# Mutating a minibinder against a Knr4/Smi1-like protein

The starting design is a helical minibinder of 67 residues that sits against loops of its target, a bacterial Knr4/Smi1-like domain-containing protein.

Target sequence: MQELIDEIRAADQSGAYPSELPTEAQLVEVEELILIPMPSDLRAFQLTVSNVICGSLEPVTISDPYLHTYLPEVAATAWSLGLPREFIPICQNGDNFYFISQEGEIGYWQGQEDLVPEWDTIWDWASEVWMQS

Starting design: QSVREQIEAARELMAAIERRGLTEYPHVRKVYDHFVELLRLLEAGEISEEEFEQFETAYRILRRYVR

The predicted pose of the binder on its target:
Amino acid sequence: MQELIDEIRAADQSGAYPSELPTEAQLVEVEELILIPMPSDLRAFQLTVSNVICGSLEPVTISDPYLHTYLPEVAATAWSLGLPREFIPICQNGDNFYFISQEGEIGYWQGQEDLVPEWDTIWDWASEVWMQS
Amino acid sequence: QSVREQIEAARELMAAIERRGLTEYPHVRKVYDHFVELLRLLEAGEISEEEFEQFETAYRILRRYVR
Repeated sequence: MQELIDEIRAADQSGAYPSELPTEAQLVEVEELILIPMPSDLRAFQLTVSNVICGSLEPVTISDPYLHTYLPEVAATAWSLGLPREFIPICQNGDNFYFISQEGEIGYWQGQEDLVPEWDTIWDWASEVWMQS
Repeated sequence: QSVREQIEAARELMAAIERRGLTEYPHVRKVYDHFVELLRLLEAGEISEEEFEQFETAYRILRRYVR
């Protein structure tokens, strides 16, 4: 896990314009807005690599409510489109969403009724999908 | 994408950011001010390769606020 975090951070393309990682207080504030707990791996992801710009995919963010990736806004969109409320979107891709279950597993939702996890952790998803995007 | 098209896209992005008042936020202000300077260099044909890369990065970052 730490080796992957270091690899993700090394891939950052922010250049001269790094942004800040969220604080734990900001994580609590977002949980209050969405009314569902963040799985521990999502919290770890947000605290360590959520300010990284890499690939073409843009995972959800917490620290800046003005980004189009702001988690409460992305979640409101996904839930209004029919993503079941127990799932939290972690990345929007067009009209589709990568999501995390409360058990920490990751799936890809394209509007289907059966949501089957495809990655065991957000870290597997980051390595296999996000960094490869 | 031609330089003319890049300049037009940059101007449209600047207008969108100004219209929404996004430069009130310090991080956006910092990136925006540098972007404006880099755009002037691009328009003047005085931009270095390194500065052009910074222009493209700033553009990508600023777009995240208007999409």

The binder's second and third helices gather around target Tyr17, using Val31, His34, Thr57, Ala58 and Ile61. Along helix 3, binder Arg60, Arg64 and Tyr65 reach target Gln13, Glu58 and Asp64, respectively, while binder loop residues rest on target Tyr66 and His68.

All structures and binding outcomes here are predicted rather than measured. Each mutant is made from, and compared with, the best design so far, called the template.

## Val31Ile and Ile61Val

Binder Val31 in helix 2 touches target Tyr17, and Ile61 in helix 3 touches target Tyr17 and Ile53. With both mutated, computed binding goes up, and this mutant becomes the template. Both new residues meet Tyr17, though Val61 no longer reaches Ile53. Shifting bulk between the helices may improve the fit around the ring, but neither mutation can be credited alone.

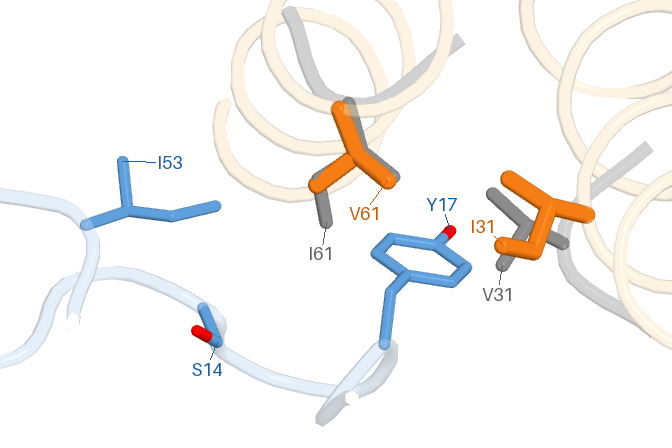
Ile61Val and Val31Ile near target Ser14, Tyr17 and Ile53, with old side chains gray, new ones orange and target residues blue. In every panel, a dashed line is a polar contact in that particular model; the text counts only contacts that most of the models share.

## Tyr25Arg and Val61Leu

The binder's loop residue Tyr25 lies against target Tyr66, and its Val61 against target Tyr17. This pair of mutations is expected to hurt. Arg25 adds a salt bridge to target Asp64 and Leu61 reaches target Ile53, but binder Thr57 and Ala58 leave Tyr17. The larger leucine may push that part of helix 3 away.

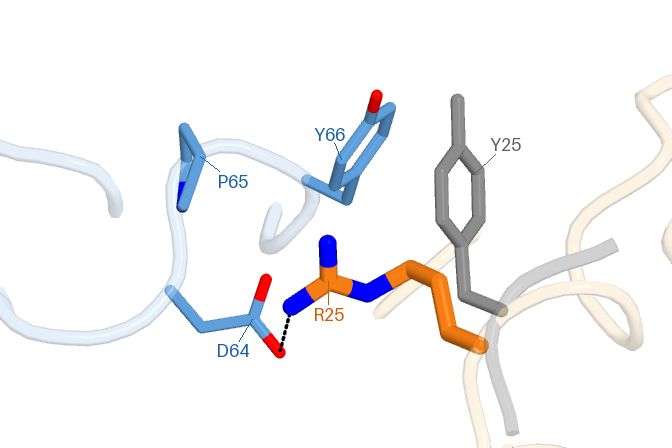
Tyr25Arg beside target Asp64, Pro65 and Tyr66.

## Tyr25Lys and Gln54His

Binder Tyr25, on target Tyr66, now changes together with Gln54, a helix 3 residue that grazes target Tyr17. Computed binding goes down. Lys25 hydrogen-bonds to Tyr66 and His54 remains peripheral, while binder Arg64 loses a backbone hydrogen bond to target His68, a possible source of the decline.

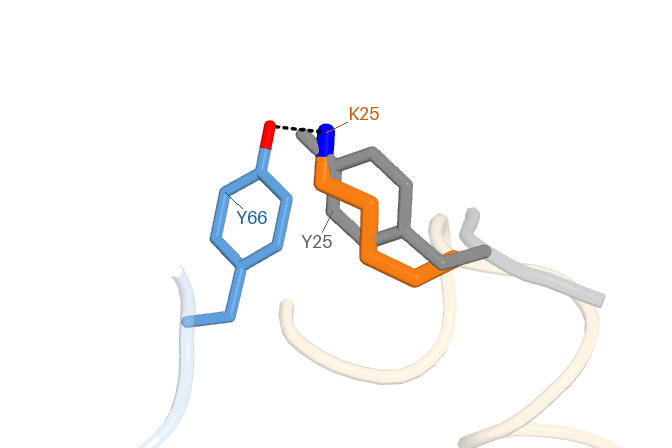
Tyr25Lys beside target Tyr66.

## Tyr25His and Arg67Gln

In the binder's loops, Tyr25 rests on target Tyr66 and the terminal Arg67 on target His68. These replacements are expected to help, and both enter the template. His25 and Gln67 keep the same partners, so the contacts do not explain the gain.

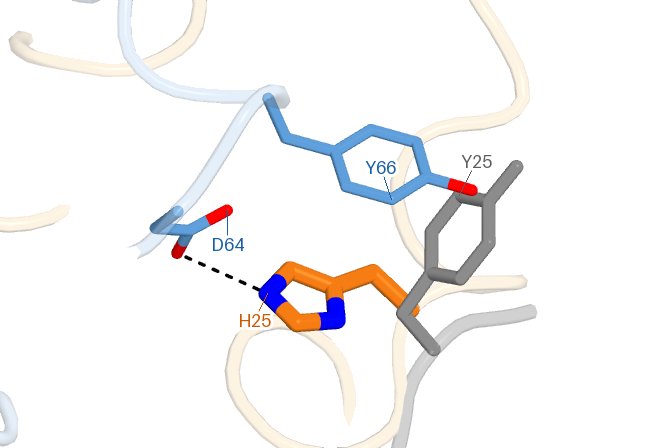
Tyr25His near target Asp64 and Tyr66.

## Gln54Glu and Arg60Glu

Binder Gln54 only brushes target Tyr17, whereas Arg60 lies on target Ile53 and hydrogen-bonds to target Gln13 and the Gly55 backbone. Computed binding goes down with glutamate at both positions. Glu60 loses the arginine's contacts and sits near target Glu58, which probably repels it. A new salt bridge from binder Arg63 to Glu58 apparently does not compensate.

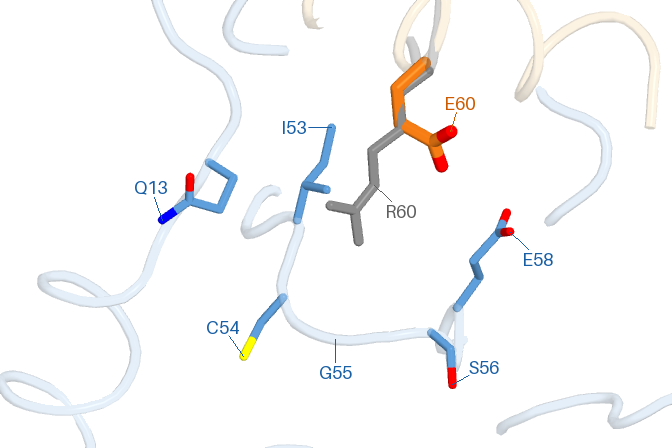
Arg60Glu among target Gln13, Ile53, Gly55 and Glu58.

## Ile31Val and Arg64Glu

Binder Ile31 touches target Tyr17, while Arg64 lies on target Ile53, forms a salt bridge with target Glu58 and bonds through its backbone to target His68. Computed binding goes down sharply in this mutant. Val31 still meets Tyr17 and Glu64 keeps a backbone bond, but binder Arg60 loses target Gln13. Turning attraction to Glu58 into repulsion is a likely contributor.

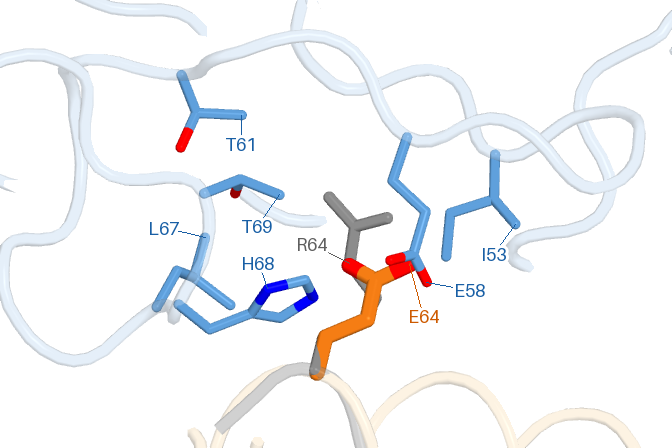
Arg64Glu near target Ile53, Glu58 and His68.

## Leu22Met and Ile31Leu

Leu22, in a binder loop, skims target Tyr66, and binder Ile31 sits against target Tyr17. Together the mutations are expected to hurt. The new residues keep those partners, and binder His27 gains target Asp64 and Tyr66, but binder Val61 loses Tyr17. Leucine's different branching may unsettle the packing around the ring.

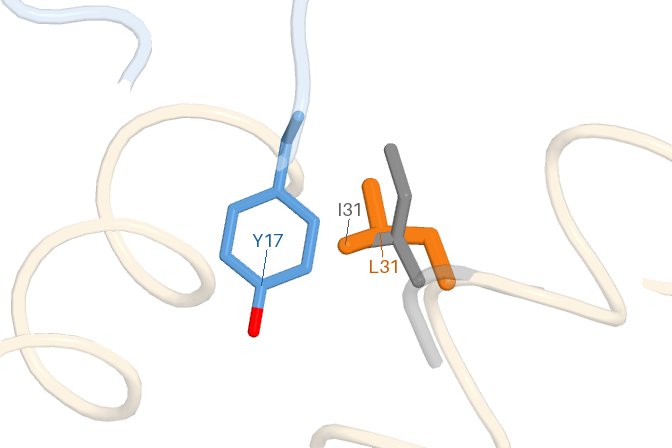
Ile31Leu beside target Tyr17.

## Leu22Glu and Arg60Lys

Binder Leu22, at the edge of target Tyr66, changes along with Arg60, the partner of target Gln13, Ile53 and Gly55. Computed binding goes down steeply. No reliable bound arrangement emerges, so new contacts cannot be read. Lysine may be unable to reproduce arginine's hydrogen bonds despite sharing its charge, though Glu22 could also be responsible.

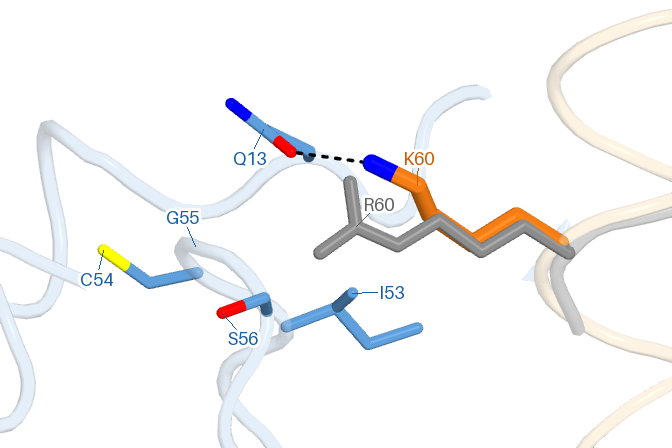
Arg60Lys with target Gln13, Ile53 and Gly55.

## Thr57Phe

Thr57, in the binder's third helix, contacts target Ser14 and Tyr17. Phenylalanine here is expected to hurt. It additionally reaches target Gln13 and Gly15, but binder His34 stops packing against Tyr17. The large ring probably crowds the site, so broader contact need not mean a better fit.

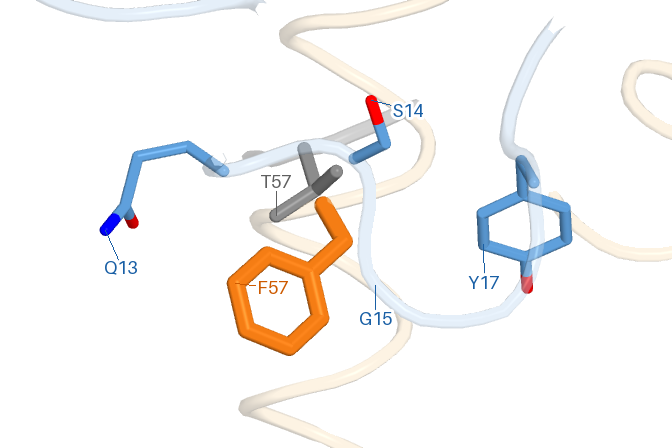
Thr57Phe near target Gln13, Ser14, Gly15 and Tyr17.

## Leu38Val and Tyr65Phe

Binder Leu38 in helix 2 scarcely reaches target Tyr17. Binder Tyr65 hydrogen-bonds to target Asp64 and lies against target Asp64, Tyr66 and Leu67. Mutating both is expected to hurt greatly. Val38 makes no lasting contact, Phe65 loses Asp64, and binder Arg60 loses its hydrogen bonds. The tyrosine hydroxyl may help position helix 3, although its removal is not tested alone.

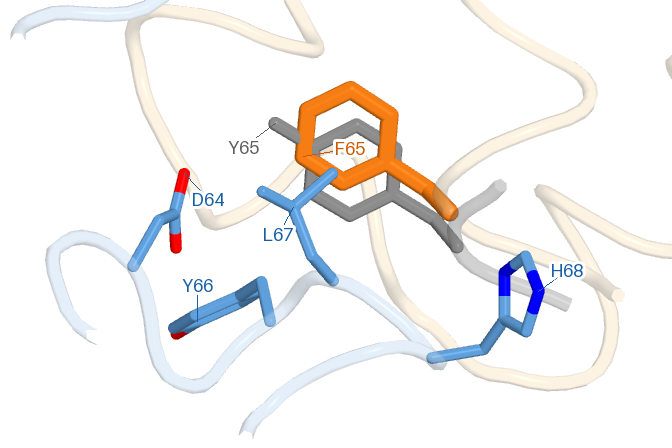
Tyr65Phe beside target Asp64, Tyr66, Leu67 and His68.

## Ile31Val and Tyr65Arg

This mutant changes binder Ile31, on target Tyr17, and binder Tyr65, on target Asp64, Tyr66 and Leu67. Computed binding goes down by a wide margin, and the binder cannot be placed with confidence. Arginine could in principle pair with Asp64, but it may be a poor substitute for the aromatic ring.

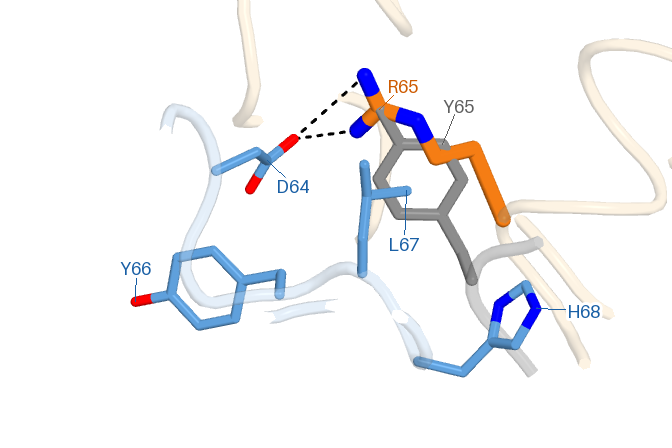
Tyr65Arg with target Asp64, Tyr66, Leu67 and His68.

## Ile31Leu

Here binder Ile31, against target Tyr17, changes alone. Computed binding goes down, although Leu31 still touches the ring. Because the two side chains are isomers, the difference probably lies in shape.

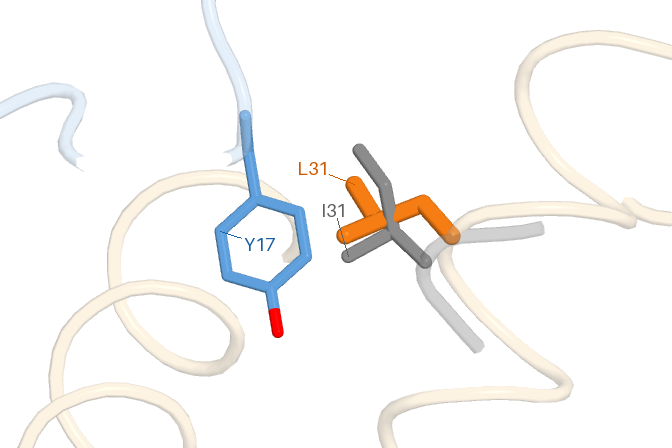
Ile31Leu next to target Tyr17.

## Ile31Tyr and Ala58Met

Binder Ile31 and Ala58 meet target Tyr17 from helices 2 and 3. Enlarging both is expected to hurt severely. They still touch Tyr17, and binder His27 gains a hydrogen bond to target Asp64, but binder Arg60 loses its bonds to target Gln13 and Gly55. The added bulk plausibly displaces helix 3.

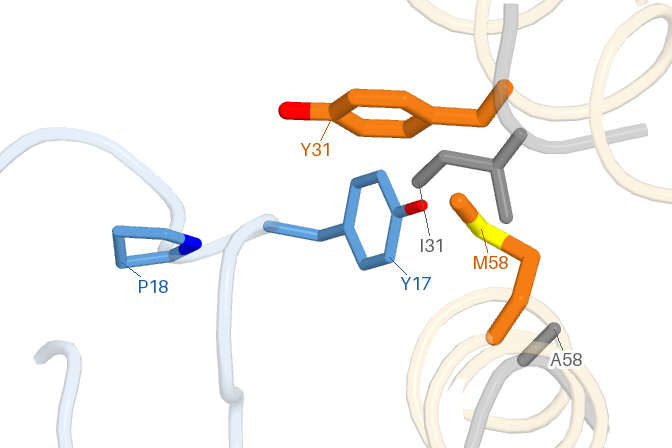
Ile31Tyr and Ala58Met near target Tyr17 and Pro18.

## His27Arg

His27, in the binder's second helix, makes only glancing contact with target Pro18, Ser19 and Asp64. With arginine, computed binding goes up, and the mutation joins the template. Arg27 hydrogen-bonds to the backbone of target Tyr17 and Pro18, and both touches and hydrogen-bonds to Ser19. Its length and guanidinium group likely let it engage a loop that histidine hardly reaches.

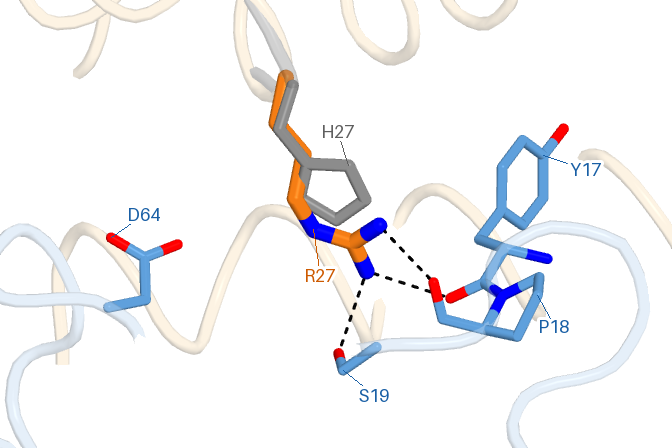
His27Arg among target Tyr17, Pro18, Ser19 and Asp64.

## Gln67Arg

The binder's terminal Gln67, resting on target His68, reverts to arginine. Computed binding is essentially unchanged, and the template keeps glutamine. Arg67 touches the same histidine. This suggests that His25 supplied the earlier gain from Tyr25His and Arg67Gln, though the template has since changed.

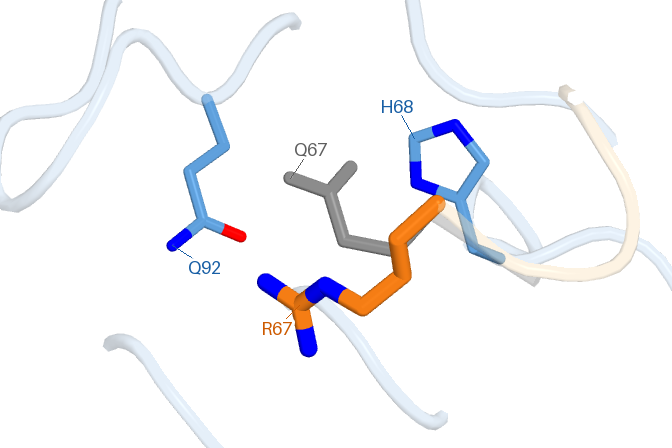
Gln67Arg near target His68 and Gln92.

## Arg64Val

Binder Arg64 lies against target Ile53, pairs with target Glu58 and bonds backbone to backbone with target His68. Valine is expected to hurt greatly. The backbone bond survives and Val64 touches target Glu58 and Leu67, but the Ile53 contact and salt bridge are gone. Binder Arg63 pairs with Glu58 instead, apparently an inadequate replacement.

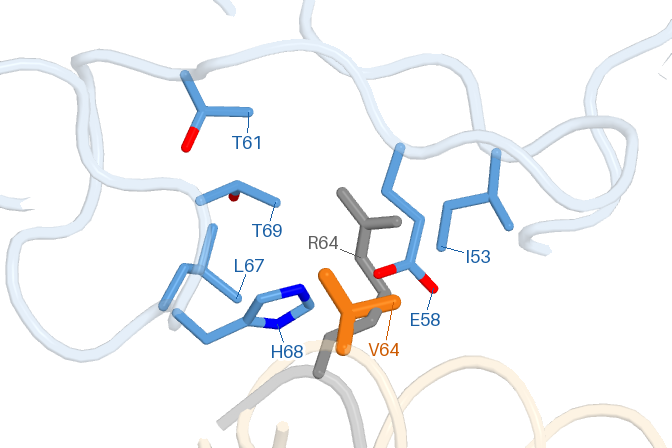
Arg64Val near target Ile53, Glu58, Leu67 and His68.

## Leu22Phe

The binder's loop residue Leu22 lightly touches target Tyr66. Computed binding goes down with phenylalanine. The new ring makes fuller contact with Tyr66, which leaves the decline unexplained.

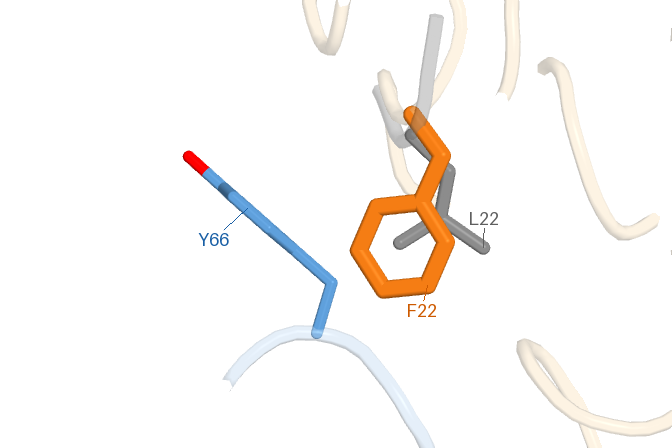
Leu22Phe beside target Tyr66.

## Tyr25His, His27Arg, Val31Ile, Ile61Val and Arg67Gln together

The best design is the template carrying these five mutations. Its computed binding is far above that of the starting design, and its interface is predicted with confidence. In it, binder His25 also hydrogen-bonds to target Asp64.

Final design: QSVREQIEAARELMAAIERRGLTEHPRVRKIYDHFVELLRLLEAGEISEEEFEQFETAYRVLRRYVQ

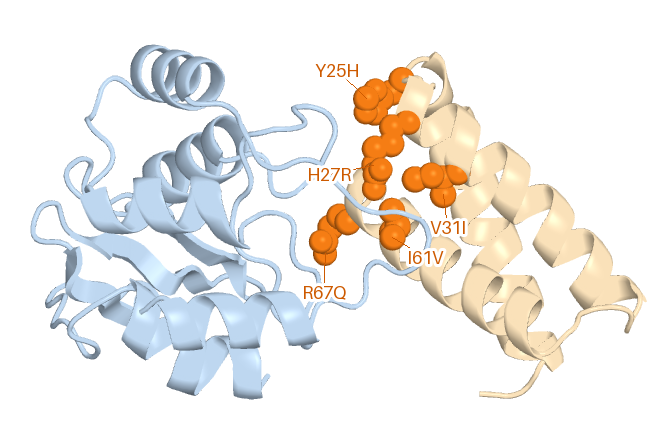
The whole final complex, with the target pale blue, the binder pale orange and side chains that differ from the start as orange spheres.

## What this target wants from a binder

The predictions favor a close fit around target Tyr17, made by binder Ile31, the compact Thr57, Ala58 and Val61, and a hydrogen bond from His34. A long hydrogen-bond donor, arginine, at binder position 27 engages the same target loop.

On helix 3, they favor Arg60 for target Gln13 and Gly55, Arg64 for target Glu58, and Tyr65 for the target loop from Asp64 to Leu67. Histidine suits binder position 25 beside that loop, while position 67 accepts glutamine or arginine.

The predictions disfavor extra bulk around target Tyr17, acidic residues facing target Glu58, leucine at binder position 31 and phenylalanine at 22. Every mutant that replaces binder Arg60, Arg64 or Tyr65 has lower computed binding, so these side chains are best preserved.